# A nanobody against a DNA polymerase beta domain protein

The target is a DNA polymerase beta domain protein region from the Terrabacteria group.

Target sequence: MTTTLNRNFNVPLKKIAEFCHKWEIIEFAVFGSILRDDFSSDSDIDCLVKFSENSYWSLFDRVKMKEELALILNRKVDLVNRKSIENSENWLRKQEILKTNKVIYVKE

Starting nanobody, numbered sequentially along the chain: EVQLVESGGGLVQPGGSLRLSCAASGFTFSIYAMSWVRQAPGKGLEWIGRISAPGKTNYNPSLESLVTISRDNSKNTLYLQMNSLRAEDTATYYCARVPVGYRIGDTNNPDIVWGQGTTVTVSS

The predicted pose of the binder on its target:
Amino acid sequence: MTTTLNRNFNVPLKKIAEFCHKWEIIEFAVFGSILRDDFSSDSDIDCLVKFSENSYWSLFDRVKMKEELALILNRKVDLVNRKSIENSENWLRKQEILKTNKVIYVKE
Amino acid sequence: EVQLVESGGGLVQPGGSLRLSCAASGFTFSIYAMSWVRQAPGKGLEWIGRISAPGKTNYNPSLESLVTISRDNSKNTLYLQMNSLRAEDTATYYCARVPVGYRIGDTNNPDIVWGQGTTVTVSS
């Protein structure tokens, strides 16, 4: 099953769900240009993830996550931890991302 | 149907070592965190540790020096290595599939899927 995020980009929901389960992600969203008209074939996909409270991932684990996700989405990705955004002193970026993201997976 | 089948239990002398196995079937093993839990005769469940899908481990601090949890995702198998066994390690040992978001060490979460158990007896 897929969902369309942009007219030229569909997301494989089952693979995203399995990825999230593997990496203990309880909420997966996208933000940035994928949600706007300026998204192009060269654009990266900005992903916002919320990890389970009991998960701990190293920087090397984060690199593996990005590599796996890029294969799933067939595109370069940027993987942003929601907790990091919520704790950010850059209130304008924080507000923009938290208000405009589109959630495509929630653990239930 | 999800199944977890433990093996490798038996009688072992104090100071000995033992490796337990848990064969998993009926689900995509490679994307699930797994746990080991034991129950000594007449006692409650004691959490031993867990291993994430990619292989990161967390242990009960009281057992950390005695146990090692590993997994082989290509064989759908979870392992528990136990060393320097003592009489107090006599128990039924269960493997478990744990849900995303469960609290580390929780044995009461209703979404835990339990194996059948294998008995380890440490005795002269």

However plausible they look, the structures and binding effects described here are computed predictions, not measurements.

## Contacts from CDR1, CDR2 and CDR3

The first mutant, R50P/Y102M, scores far below the starting design, which remains the current lead. In the lead, R50 of CDR2 forms a salt bridge with target E24, and Y102 of CDR3 makes a backbone hydrogen bond to target N54. The mutant cannot be placed reliably on the target. Proline removes the charge that pairs with E24 and may distort the backbone, although its effect cannot be separated from that of the methionine.

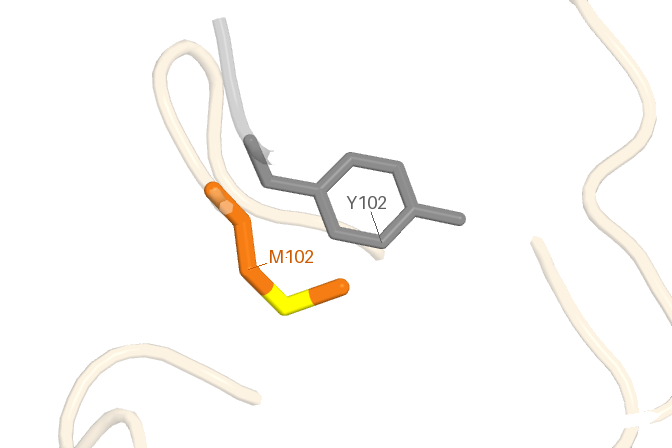
Y102M laid onto the earlier pose, with the old side chain gray and the new one orange; target residues, blue in the close-ups, are too distant to appear here. Each close-up shows one of several predicted models, with close polar atoms joined by dashes; the discussion ignores those that don't recur across predictions.

Y32I/P54M/I104L is strongly disfavored by the calculation. In the current lead, Y32 of CDR1 rests against target H21, P54 of CDR2 nestles among target K22, W23 and W57, and I104 of CDR3 only grazes target N54. No dependable complex emerges for the mutant. Losing a flat aromatic face against histidine could be costly, as could trading a compact, rigid proline for a long, flexible chain.

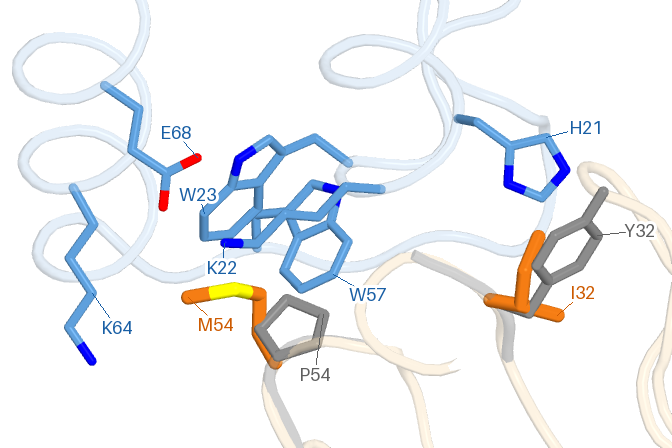
P54M and Y32I superimposed on the earlier pose, near target H21, K22, W23 and W57.

With I31T/V100E, the design scores far below the current lead. Binder I31 in CDR1 lies against target E18, H21 and K22, while V100 in CDR3 meets target H21, E24 and K107. Both edits put polar groups where hydrocarbon did the packing, and the binding geometry becomes uncertain. A glutamate might pair with target K107, but it would probably also have to shed water beside the like charge of E24.

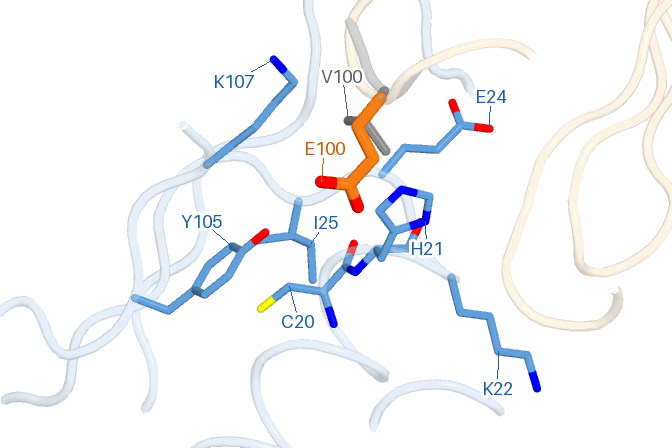
V100E laid onto the earlier pose, among target residues including H21, E24, I25 and K107.

The calculation favors Y32W/K56R/V100F, which becomes the current lead. Binder W32 packs against target H21 as tyrosine did. In CDR2, R56 keeps the lysine's contact with target W57 and its salt bridge to D61, but hydrogen-bonds to target S58 instead of the backbone of target Y56. Binder F100 gives up a backbone hydrogen bond to target K107, yet retains the valine's packing partners and reaches target I25, I26 and S52 as well. Fuller occupation of this patch is a likely benefit, though the gain belongs to the edits jointly.

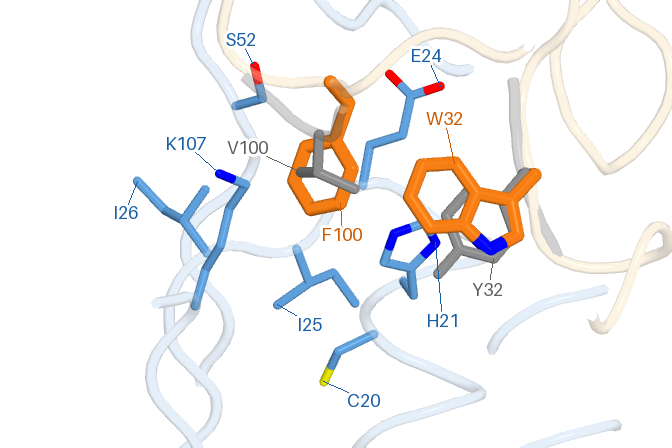
V100F and Y32W with target C20, H21, E24, I25, I26, S52 and K107.

## Around target E24 and N54

A33K/R50Q/I104F scores below the current lead. The salt bridge to target E24 changes hands: K33 in CDR1 takes it up where alanine made only glancing contact, and Q50 has no lasting partner. Binder F104 packs against target N54 more fully than isoleucine did, but binder I31 loses its backbone hydrogen bond to target H21. Supplying the same charge from another loop may therefore come at the price of disturbing CDR1.

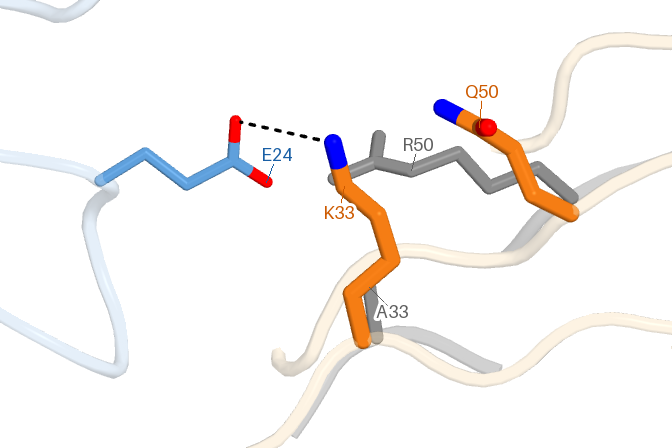
A33K and R50Q beside target E24.

The mutant A33N/R103Y is heavily disfavored by the calculation. Binder A33 only brushes target E24, and R103 in CDR3 does the same at target N54, yet the mutant has no well-defined position on the target. Such faint contacts do not explain so large a loss.

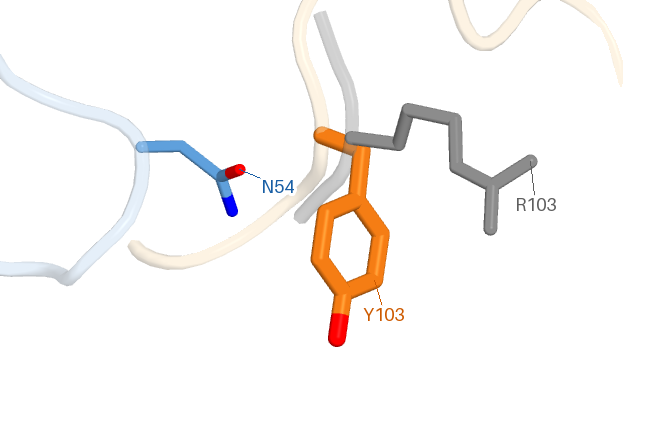
R103Y superimposed on the earlier pose, with target N54.

R103P/I104P scores above the current lead, and both prolines are carried forward. Binder P103 still skims target N54, P104 makes no persistent contact, and the neighboring Y102 loses its backbone hydrogen bond to N54. The contacts thus offer no reason for the gain. Because proline restricts backbone rotation, one possibility is that the pair holds CDR3 in a shape suited to the target.

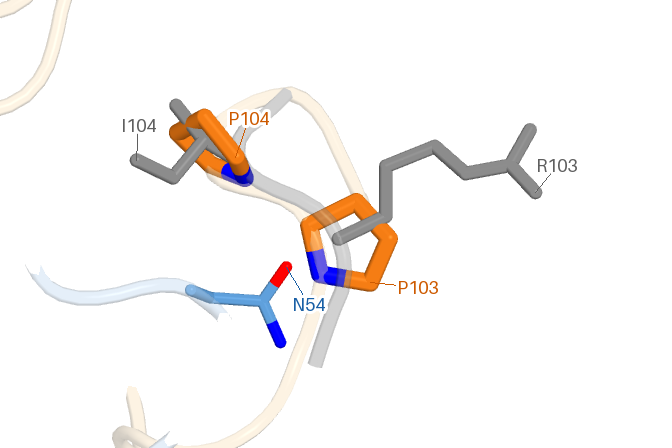
R103P and I104P near target N54.

## The patches at target H21 and W57

The calculation strongly disfavors W32A/F100W. In the current lead, binder W32 and F100 both lean on target H21, with F100 also touching target E24, I25, S52 and K107. Alanine strips away one ring while tryptophan enlarges the other, and no trustworthy arrangement results. Lost packing at position 32 is a reasonable suspect, but the added bulk at 100 may contribute.

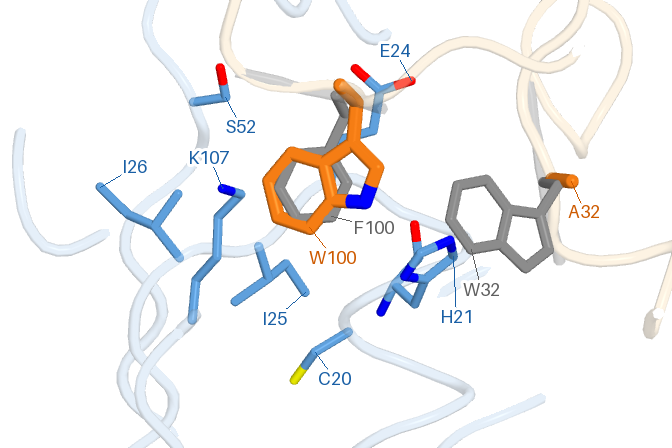
F100W and W32A with target residues including H21, E24, I25 and K107.

R56K/F100L scores below the current lead. Binder K56 keeps the contact with target W57 and the salt bridge to D61, while its hydrogen bond returns from target S58 to the backbone of target Y56. Binder L100 reaches target H21, E24 and K107, as valine did, but misses target I25 and S52. This suggests that reach and shape matter here as well as hydrophobicity, although the lysine may share the cost.

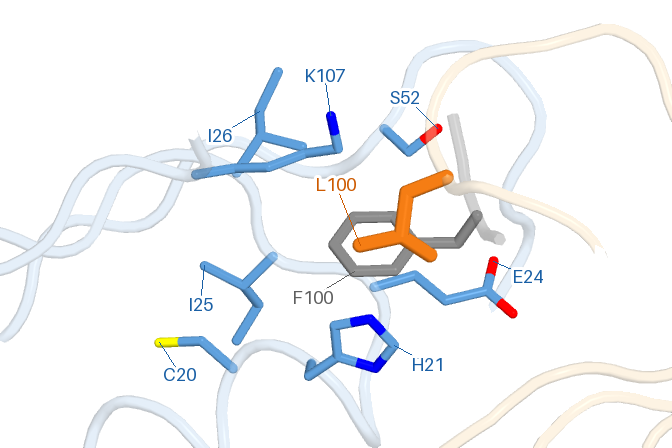
F100L among target C20, H21, E24, I25, I26, S52 and K107.

Next comes R50Y/R56H, which scores far below the current lead. The two CDR2 arginines form salt bridges with target E24 and D61, respectively. Tyrosine is neutral, and histidine is shorter than arginine and mostly uncharged at neutral pH. The mutant has no reliable docked structure, as might be expected when both acidic residues lose their partners.

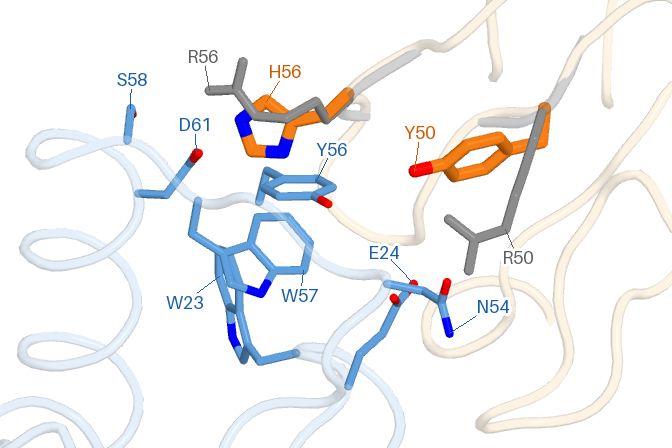
R56H and R50Y laid onto the earlier pose, with target residues including E24, W57, S58 and D61.

A33H/G101S is disfavored by a wide margin in the calculation. In the current lead, binder A33 sits at the edge of target E24, and G101 in CDR3 makes a backbone hydrogen bond to target N54. Where the new side chains would lie is unresolved. Glycine permits backbone angles that serine adopts less readily, so CDR3 may be strained; the histidine ring could also fit poorly at 33.

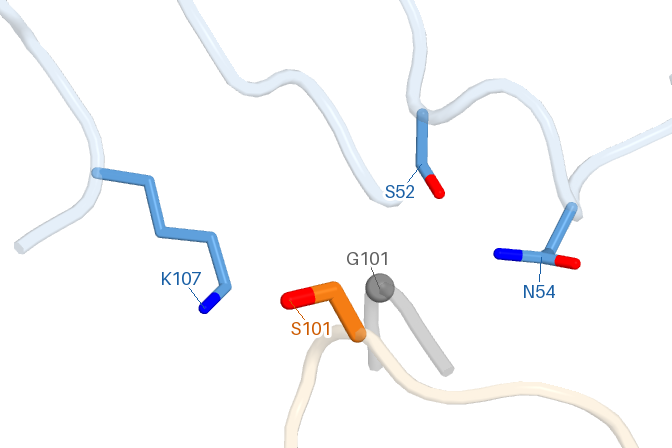
G101S superimposed on the earlier pose, near target S52, N54 and K107.

Combining I31Y/R56H/Y102L gives a mutant that scores far below the current lead. Binder I31 normally packs against target E18, H21 and K22, R56 engages target W57, S58 and D61, and Y102 scarcely reaches target N54. The model finds no convincing placement. Histidine at 56 again accompanies a large loss, consistent with a need for positive charge near D61, but the bulkier residue at 31 is another candidate.

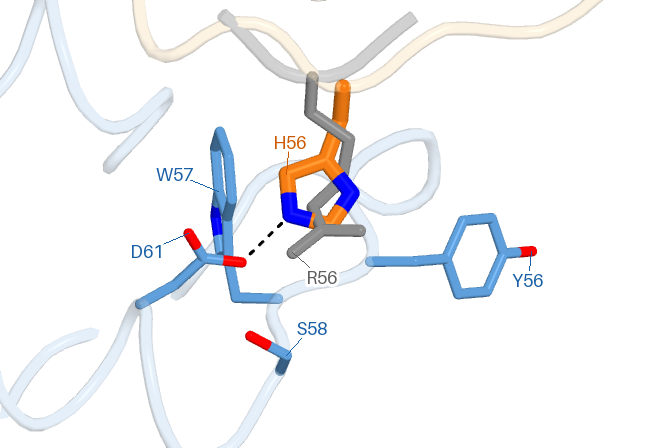
R56H with target Y56, W57, S58 and D61.

The aromatic exchanges W32Y/F100Y/Y102F are disfavored by the calculation. Binder Y32 still rests on target H21, and F102 remains marginal at target N54. Binder Y100 gains a hydrogen bond to the backbone of target I25 and touches target I26 in place of S52. Meanwhile, binder I31 loses its backbone hydrogen bond to H21. The new bond may not repay both that loss and the cost of taking a hydroxyl out of water.

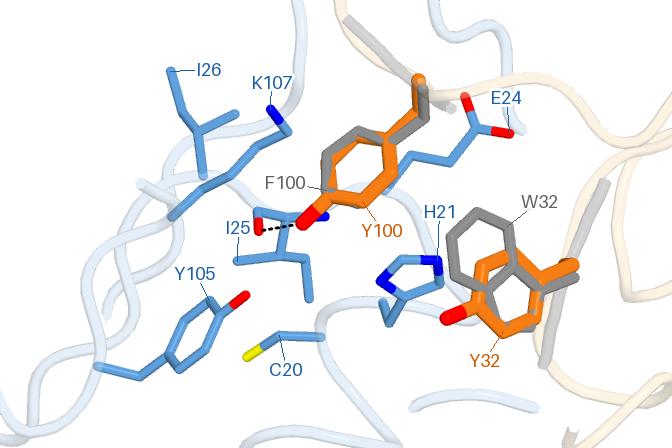
F100Y and W32Y with target C20, H21, E24, I25, I26, Y105 and K107.

W32L/R50N scores far below the current lead. The edits remove the binder's ring against target H21 and its charge opposite target E24, leaving the mode of binding undetermined. Leucine offers no aromatic face, and the short, neutral asparagine cannot form a salt bridge, so either or both could account for the drop.

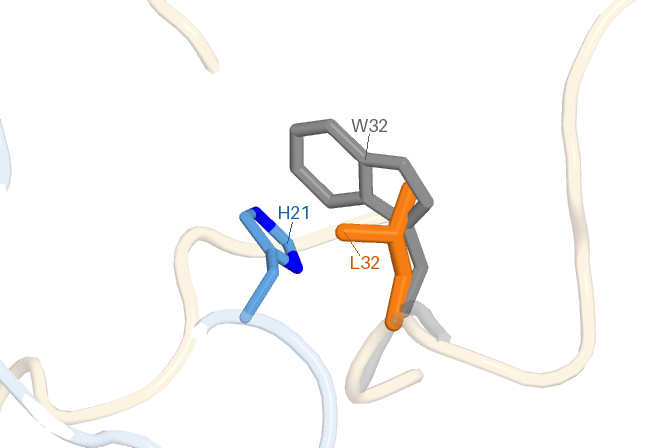
W32L laid onto the earlier pose, beside target H21.

The calculation disfavors S52Y/F100W. In CDR2, binder Y52 keeps the serine's contact with target W57, adds packing against target E24 and hydrogen-bonds to the backbone of target N54. Binder W100 leaves target S52 but adds target C20, I26 and Y105, with a hydrogen bond to H21. Binder G101 gains a backbone hydrogen bond to E24, and binder P103 and P104 settle against N54. However, the salt bridge from binder R50 to E24 disappears. Tryptophan can thus be accommodated at 100, but the broader interface seems not to compensate for the lost ion pair.

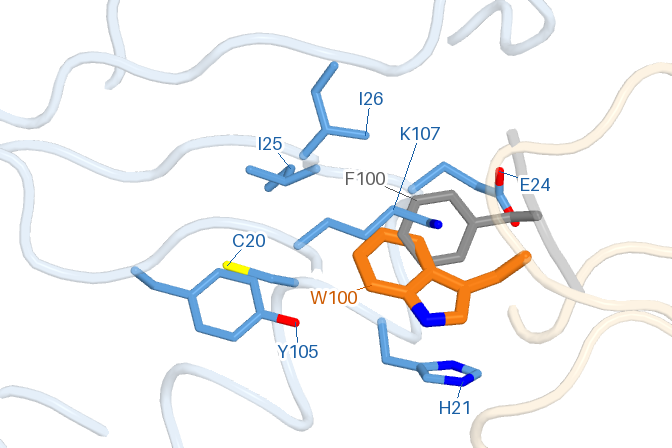
F100W among target C20, H21, E24, I25, I26, Y105 and K107.

## The periphery of the loops

T107V/D111G scores above the current lead and takes its place. Neither of these binder CDR3 positions has a sustained contact with the target before or after the edits, so direct interactions do not explain the result. Removing a hydroxyl and a negative charge, or adding glycine's flexibility, may alter how the loop settles.

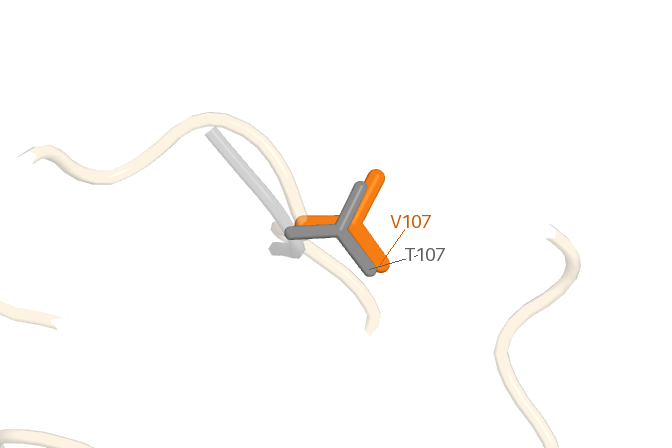
T107V, with no target residue near enough to be drawn.

With T57N/Y102K, the mutant scores below the current lead. Binder position 57 in CDR2 has no stable target partner as either threonine or asparagine. Binder K102 makes a backbone hydrogen bond to target N54, which tyrosine only grazed. The contacts leave the decline unexplained, and they show that an added hydrogen bond need not improve a design.

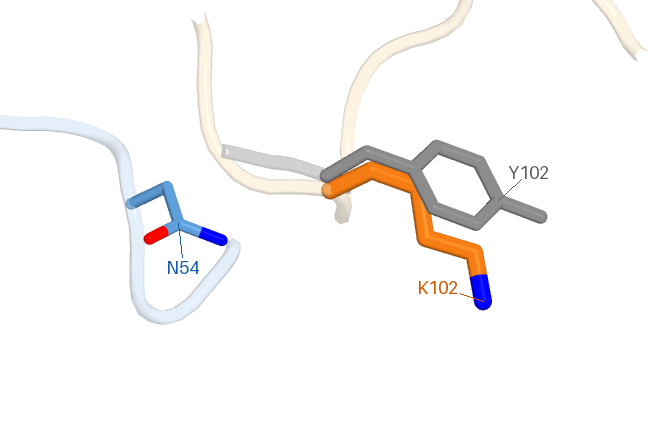
Y102K beside target N54.

## The assembled interface

The best design overall carries Y32W/K56R/V100F/R103P/I104P/T107V/D111G. It scores far above the starting nanobody, and its interface is predicted with confidence.

Final sequence: EVQLVESGGGLVQPGGSLRLSCAASGFTFSIWAMSWVRQAPGKGLEWIGRISAPGRTNYNPSLESLVTISRDNSKNTLYLQMNSLRAEDTATYYCARVPFGYPPGDVNNPGIVWGQGTTVTVSS

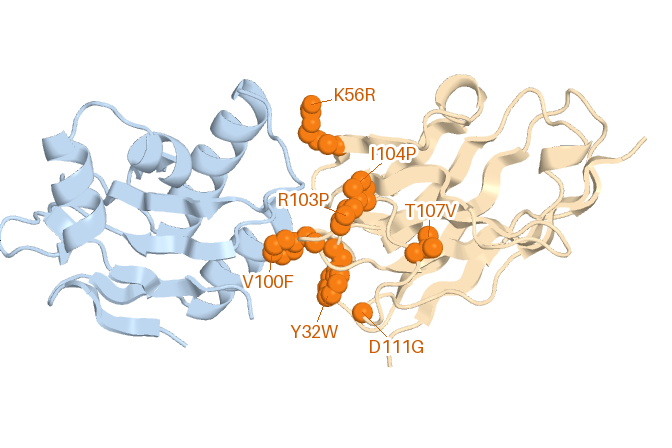
The whole final complex, with the target pale blue, the binder pale orange and the side chains that differ from the start as orange spheres.

The predictions favor a binder that surrounds target H21 with nonpolar and aromatic side chains. Binder I31 covers target E18, H21 and K22 on a helix and makes a backbone hydrogen bond to H21, while W32 supplies a ring against the same histidine. Binder F100 extends the packing to target E24, I25, S52 and K107. Phenylalanine appears to suit this position best, although every alternative comes with other edits.

They also favor two positive charges in CDR2: R50 opposite target E24, and R56 lying along target W57 to reach D61. Between them, the binder's compact S52, A53 and P54 fit the surface formed by target K22, W23 and W57. In CDR3, G101 provides a backbone hydrogen bond to target N54, and the pairs P103/P104 and V107/G111 are favored despite having little or no contact.

The calculations argue against removing either CDR2 charge, giving up the ring at binder position 32, or enlarging A33, though none of these changes is tested alone. Above all, they disfavor designs that gain new contacts while losing the R50 salt bridge or the I31 backbone hydrogen bond.